The target is an NAD(+) kinase from Bacteroidota, or possibly one domain of it: MAVKALAQRTYVEDRRTLIHVDANISLFGEVPYALNEFTLLKRDVNSMIKIHTYLNGEFLNTYWADGLIVAPDSQSFVITPVAPHNLNVRPIVVPDDNVISFEIESRGDQVICSLDARREIVHKDVQLAIRKEQFTVNLLRLSENNFLQTLHNKLTWGLDKRN

The starting design is a minibinder of 72 residues: MVEEITKEELEELIEKYKDRIIKVTDNPAVLKNSNAENPRIPLLVIQMRDDDGGLIIVRQMPDGTIKAIRAQ

Predicted structure:
Amino acid sequence: MAVKALAQRTYVEDRRTLIHVDANISLFGEVPYALNEFTLLKRDVNSMIKIHTYLNGEFLNTYWADGLIVAPDSQSFVITPVAPHNLNVRPIVVPDDNVISFEIESRGDQVICSLDARREIVHKDVQLAIRKEQFTVNLLRLSENNFLQTLHNKLTWGLDKRN
Amino acid sequence: MVEEITKEELEELIEKYKDRIIKVTDNPAVLKNSNAENPRIPLLVIQMRDDDGGLIIVRQMPDGTIKAIRAQ
């Protein structure tokens, strides 16, 4: 049973904050949170939208673009415009304890909200707020992708045993 | 919760939570005779905490609209 004693696993915890969406309408049902991102996109192929963006109620910027992505990263939110009209607009990094809200101007009446892979079409007058969720998730991953595999490959004595 | 509120509702929120106001931002560029006004910049931003420690954010806009966010 020497193989069992050598099969200790090493795990790295990847504690992930979640992004949460509040709205003035019912949006994303029972799961208004996600691991990767919130996205706001135009629905009308032929026009861009203007997204007036606020941090904790204070004006940050007006994005003139196809959309906007908000993603959690390292105790921060990264705010990234999608195909912006002004090529000088760059992603902005803010602390994840900020509440991000929007006012949308669009020629079309509707825009697309996404929370990871979940999409909903909403009216452009929707009131949205993005914040970090109050809970986190811990993802467990093998820290050494090859430690147990390397040990197993070099130890053949348990595999060669005959009944 | 995200919603538009009335001036009377704003006054009620302030009276109820006046001892828990975290931050008040008043934009001096919105003086009565200023012509440099940007309509996207709020006249007033108030951050408060409710009884459960949740964040309440209110912004009053130059066009008179008032938006309230109750986070947590």

The site lies mostly on the target's strands. It offers aromatic side chains (H52, Y54, F59), acidic ones (D22, E58, E103, E105), small nonpolar ones (A23, V99, A129), the polar Q127, and a loop formed by N56 and G57. The binder meets it with several strands and a loop of its own. All structures and binding outcomes described here are computed, not measured.

The first round changes E to T at position 4, in the binder's first strand, where the glutamate makes no lasting contact with the target. The mutation is expected to help and is kept. T4 forms a hydrogen bond to the target's Q127, while the binder's K67 gives up its own bond to that residue and R40 gains a salt bridge to the target's E103. Threonine suits a strand, and removing a negative charge may also ease the approach to this acidic surface.

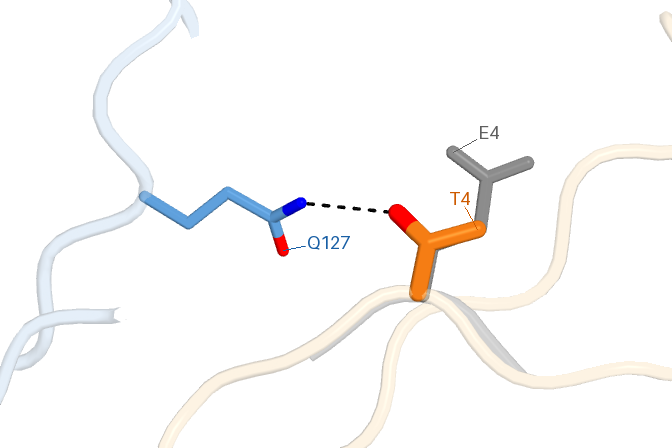
E to T at position 4 near the target's Q127, with the old side chain in gray, the new one in orange and target residues in blue. In every panel, a dashed line is a polar contact in that particular model; the description keeps to bonds found in a majority of the models.

The next mutation is I to K at position 41, a loop residue resting against the target's F59. Predicted binding is essentially unchanged, and I41 stays. The lysine touches the same ring, probably using the hydrocarbon part of its side chain in place of isoleucine.

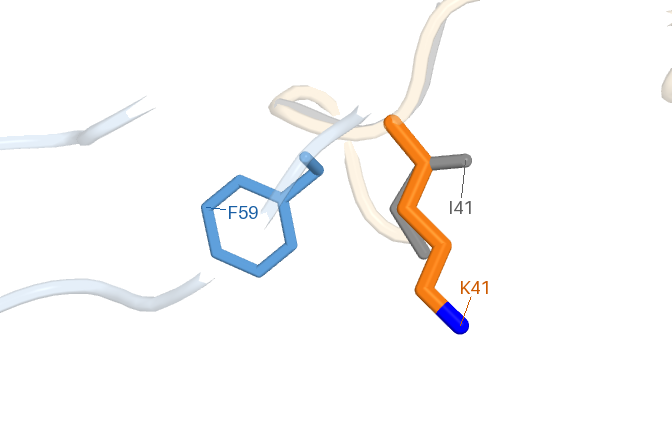
I to K at position 41, beside the target's F59.

Back in the first strand comes E to K at position 3, where the glutamate only grazes the target's Q127. Predicted binding is improved, and K3 joins T4 in the best design so far. The lysine also just grazes Q127. Elsewhere, the binder's Q47 gains a hydrogen bond to the backbone of the target's N56, and its V2 loses touch with the target's A129. The local contacts do not explain the gain, though a more positive binder may better complement the acidic site.

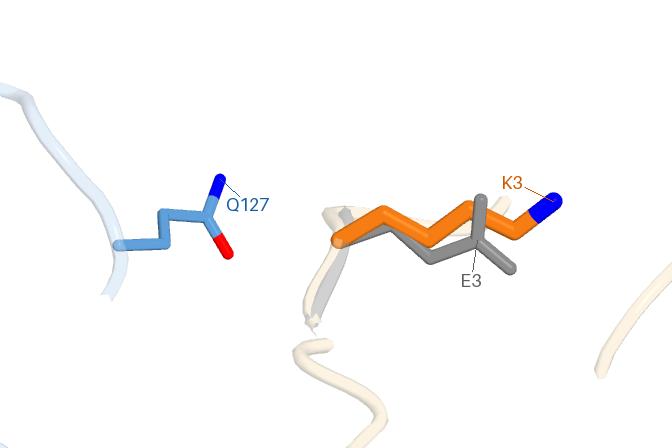
E to K at position 3, near the target's Q127.

The following round tries R to N at position 40. This loop arginine lies against the target's H52 and F59, hydrogen-bonds to H52, makes a backbone hydrogen bond with Y54, and forms salt bridges with E103 and E105. The change makes little difference to predicted binding and is not adopted. Asparagine preserves everything but the salt bridges, and the binder's Q47 settles against the target's N56. Those ion pairs therefore seem to add little, perhaps because water competes for them.

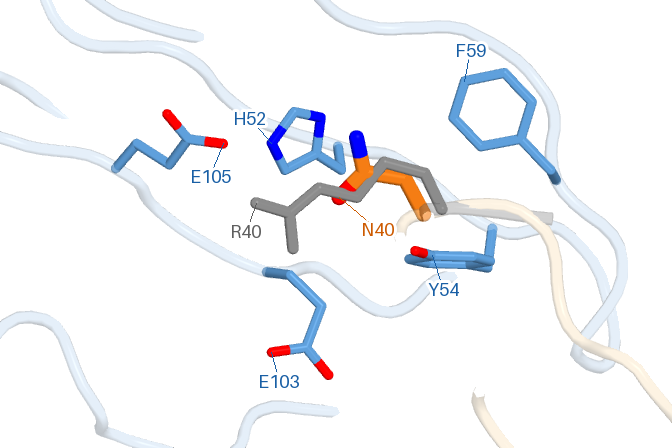
R to N at position 40, with the target's H52, Y54, F59, E103 and E105.

Next is V to Q at position 2, where the first strand's valine nestles against the target's D22, A23 and Q127. Predicted binding is sharply reduced. Glutamine retains only Q127. Although the binder's K3 gains a backbone hydrogen bond to that residue, its R40, Q47 and I69 lose contacts with the target's E103, N56 and A129, respectively. A longer side chain probably fits this spot poorly and shifts the binder.

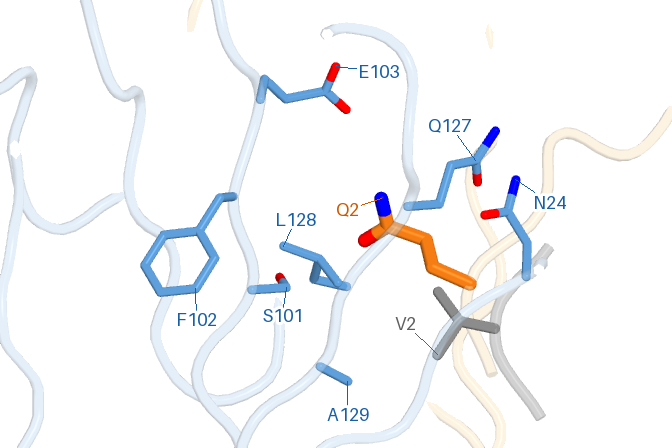
V to Q at position 2, with target residues including N24, Q127, L128 and A129.

At the binder's C-terminus, the mutation Q to K at position 72 replaces a residue that merely brushes the target's R131 and Q134. Predicted binding holds level, so Q72 remains. Lysine lies against Q134 and hydrogen-bonds to it, but a bond made by a presumably mobile chain end may be worth little.

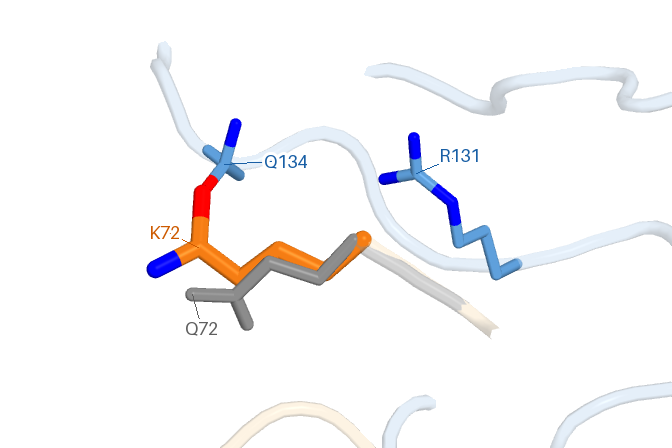
Q to K at position 72, near the target's R131 and Q134.

The round after that makes I to V at position 69, in the fifth strand, where isoleucine covers the target's V99 and A129. This is expected to hurt badly. The binder can no longer be placed reliably on the target, so its new contacts are unknown. Valine is only one carbon smaller, which suggests that this nonpolar patch needs isoleucine's full reach.

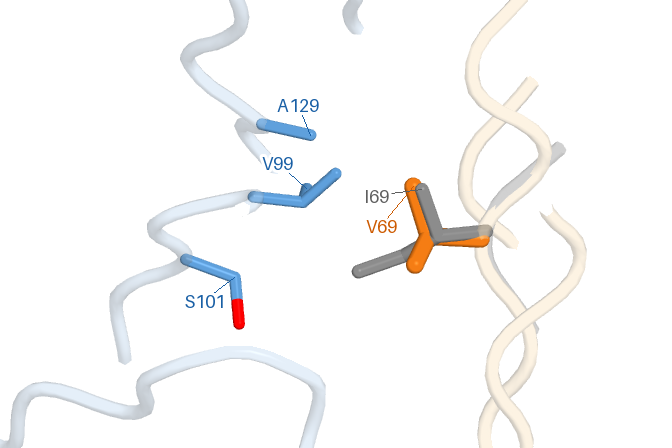
I to V at position 69, with the target's V99, S101 and A129.

In the third strand, V to F at position 45 alters a residue that sits against the target's G57 and E58. Predicted binding falls steeply, and no dependable bound arrangement emerges. Glycine has no side chain and lets a partner come close to the backbone, so an aromatic ring may simply have no room.

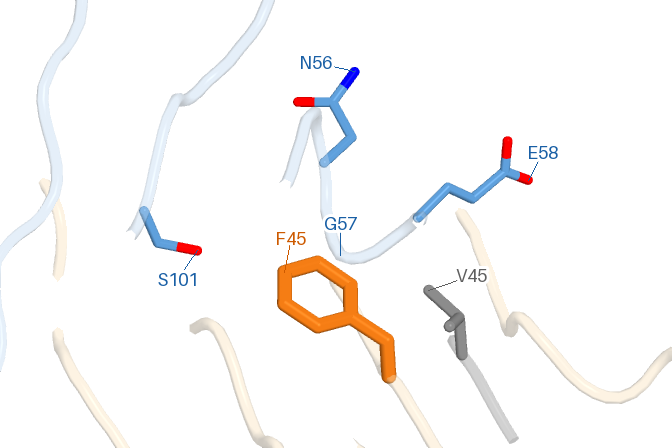
V to F at position 45, with the target's N56, G57, E58 and S101.

The same valine is then changed another way, V to N at position 45. Predicted binding is reduced, though less than with phenylalanine. Asparagine stays against the target's G57 and hydrogen-bonds to the backbone of N56, but loses E58. Its size is close to valine's, yet the new bond apparently cannot make up for the lost nonpolar fit.

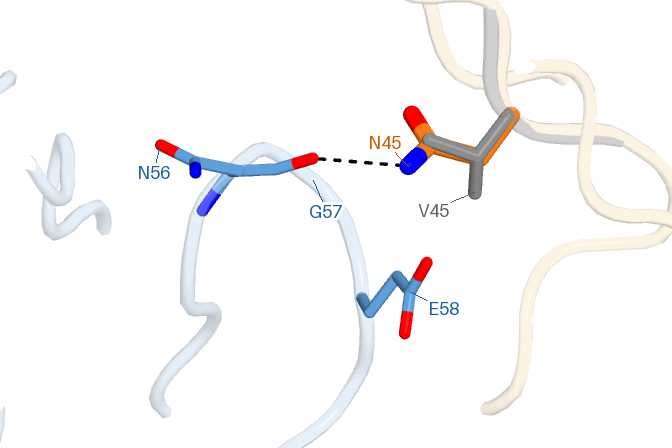
V to N at position 45, with the target's N56, G57 and E58.

Another round tests Q to N at position 72, shortening the glutamine that skims the target's R131 and Q134. There is no appreciable change in predicted binding, and the mutation is left out. Asparagine makes the same faint contacts, consistent with a terminus that contributes little.

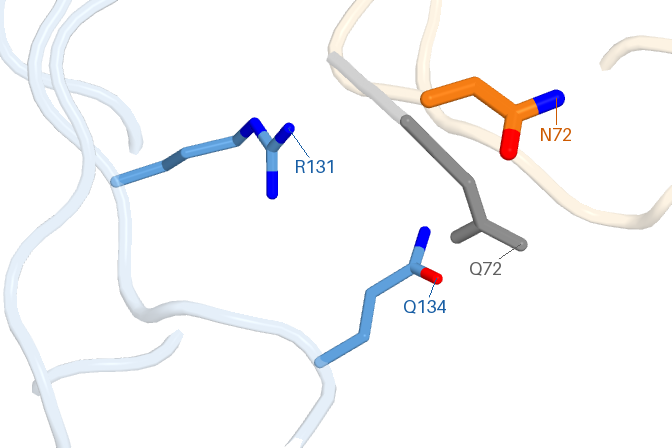
Q to N at position 72, near the target's R131 and Q134.

In the fourth strand, M to D at position 61 replaces a methionine lying against the target's Y54. The mutation is expected to hurt. Aspartate leaves the ring and puts a negative charge near the target's E103, which also loses its salt bridge with the binder's R40. Since that bridge seemed dispensable earlier, repulsion and lost packing are the likelier causes.

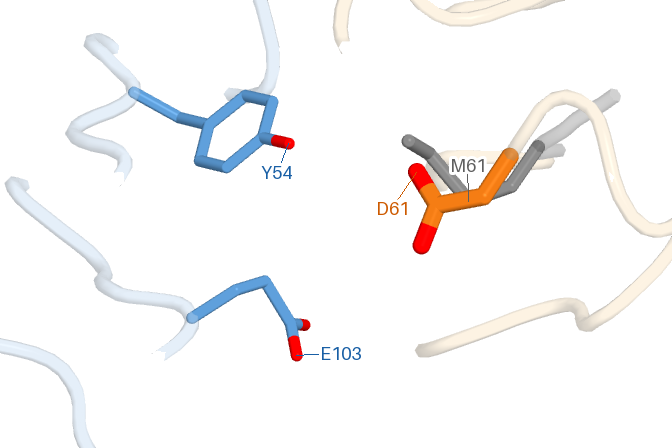
M to D at position 61, with the target's Y54 and E103.

The second strand receives K to P at position 23, where lysine forms a salt bridge with the target's E58. A large drop in predicted binding follows. Proline makes no stable contact, and the binder's nearby T25 loses both its hydrogen bond and its packing with E58. Lacking a backbone NH, proline may also distort the strand, so the loss cannot be assigned to charge alone.

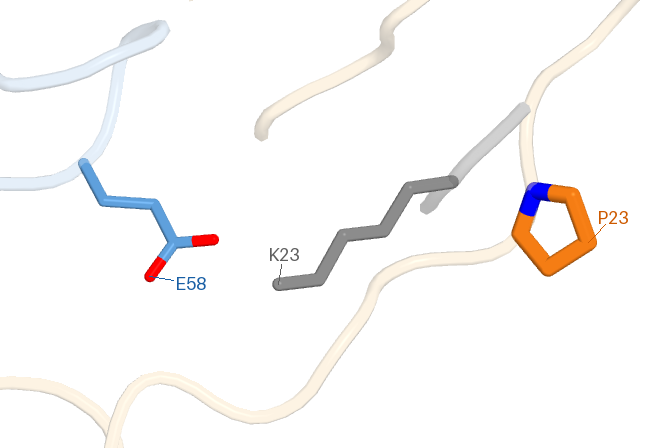
K to P at position 23, near the target's E58.

Then comes R to E at position 59. This fourth-strand arginine stretches across the target's Y54, G57 and E103 and pairs with the charge of E103. Predicted binding is greatly reduced, and the binder's placement becomes uncertain. Losing arginine's reach and ion pair is the likely cause, possibly compounded by setting one glutamate against another.

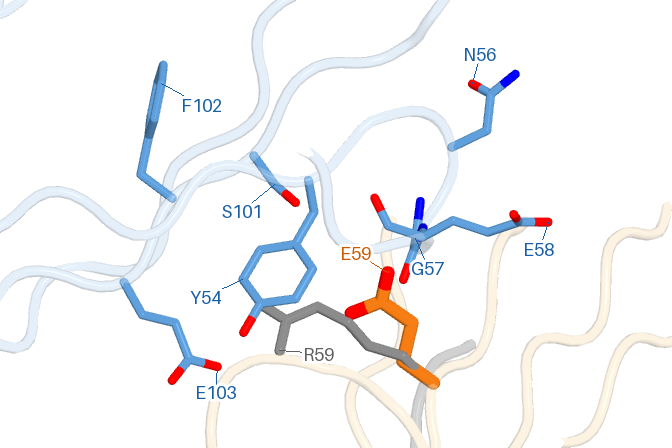
R to E at position 59, overlaid on the earlier design's pose, with target residues including Y54, G57 and E103.

Returning to the loop, I to V at position 41 trims the side chain that touches the target's F59. Predicted binding stays about the same, and isoleucine is retained. Valine reaches the ring just as lysine does, so this contact appears undemanding about shape.

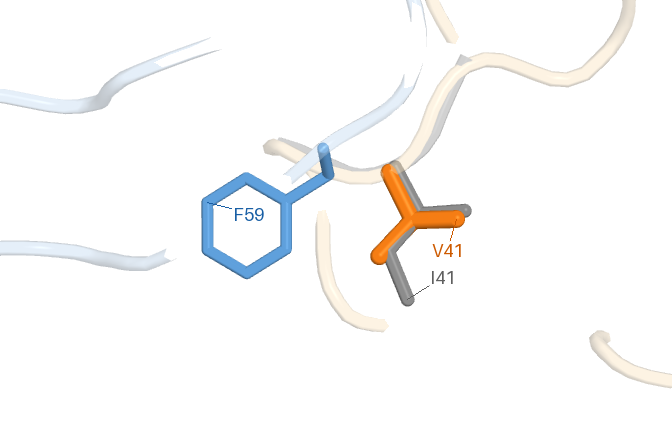
I to V at position 41, beside the target's F59.

One residue along, P to N at position 42 replaces a proline resting on the target's Y54. This is expected to hurt severely, and the model finds no trustworthy complex. Proline's ring packs well against aromatic rings and also stiffens a loop. Asparagine probably sacrifices both advantages.

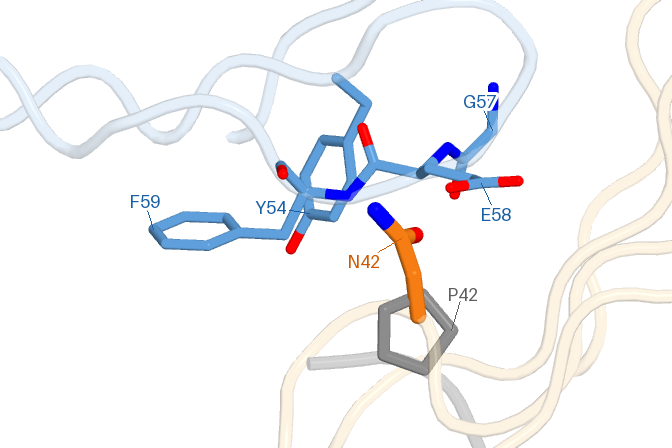
P to N at position 42, overlaid on the earlier design's pose, with the target's Y54, G57, E58 and F59.

The next round makes V to M at position 45, again replacing the valine next to the target's G57 and E58. Predicted binding is much reduced. Methionine touches both residues, but the binder's T25 no longer packs with the target's E58, nor its R59 with E103. The longer side chain may prop the surfaces apart. Together with phenylalanine and asparagine, it points to a space that suits something both compact and nonpolar.

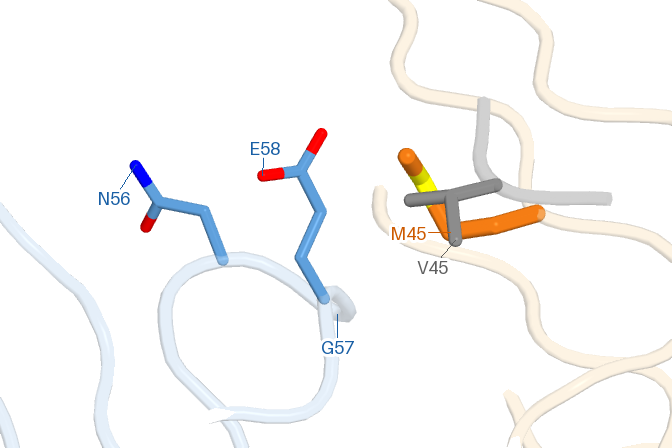
V to M at position 45, with the target's N56, G57 and E58.

With V to F at position 2, a ring replaces the valine that meets the target's D22, A23 and Q127. The cost in predicted binding is large. Phenylalanine keeps those partners and adds N24, L128 and A129, but the binder's Q47 loses its bond to the target's N56, and R40 and R59 lose contacts with E103. As with glutamine, a bigger residue seems to unseat distant parts of the interface.

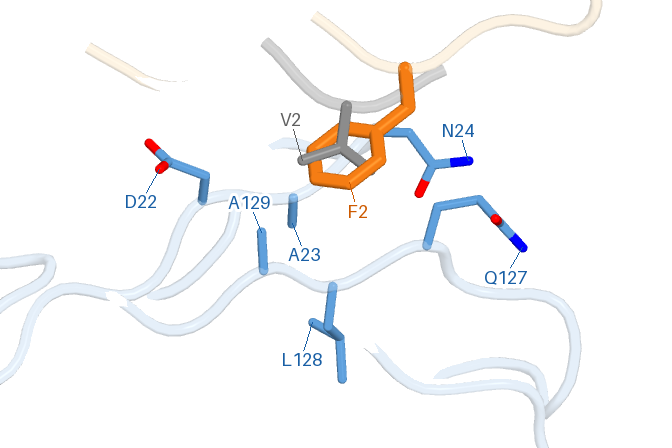
V to F at position 2, with the target's D22, A23, N24, Q127, L128 and A129.

The mutation R to M at position 59 removes the charge from the residue spanning the target's Y54, G57 and E103, while leaving a long side chain. Predicted binding drops heavily, with no convincing placement of the binder. Methionine brings no repulsion, so the result suggests that arginine's own positively charged, flat head group is what matters.

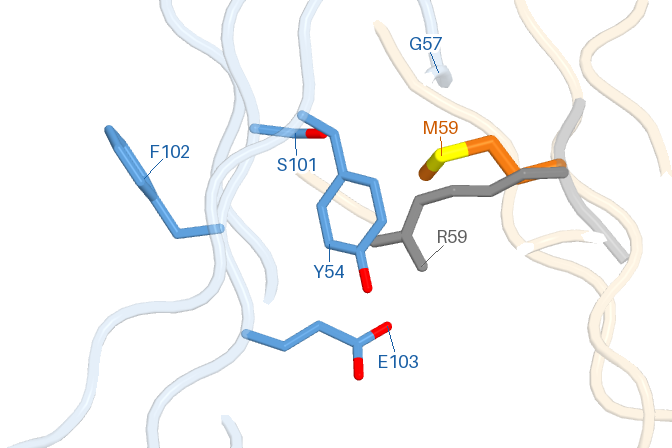
R to M at position 59, overlaid on the earlier design's pose, with target residues including Y54, G57 and E103.

The best design overall carries two mutations, E to K at position 3 and E to T at position 4. It is predicted to bind far better than the start, and its interface is modelled with confidence.

Its sequence is: MVKTITKEELEELIEKYKDRIIKVTDNPAVLKNSNAENPRIPLLVIQMRDDDGGLIIVRQMPDGTIKAIRAQ

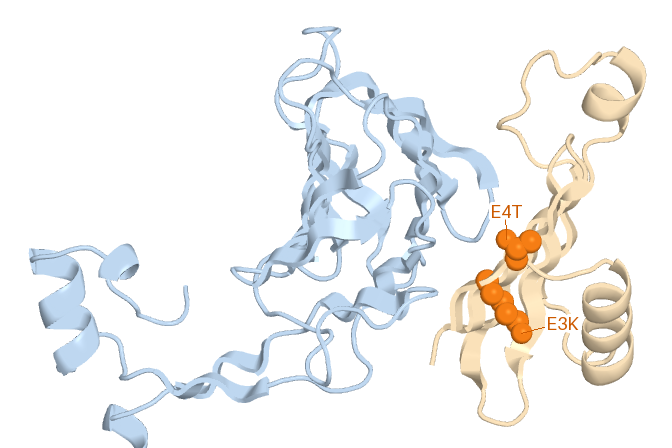
The final complex, with the target in pale blue, the binder in pale orange and the changed side chains as orange spheres.

For this target, the predictions favor closely fitted nonpolar side chains on the binder: compact valines at position 2, against the target's A23, and position 45, against G57; isoleucine at 69, over V99 and A129; and proline at 42 and methionine at 61, against Y54. They also favor arginine at 59, facing the target's E103, and an intact second strand presenting K23 and T25 to E58. Near Q127, lysine at 3 and threonine at 4 are preferred to glutamates, while binder positions 40, 41 and 72 tolerate the substitutions tried. The changes to avoid are extra bulk at 2 or 45, a polar residue at 42 or 45, a shorter side chain at 69, proline at 23, loss of the arginine at 59, and negative charge near the target's E103.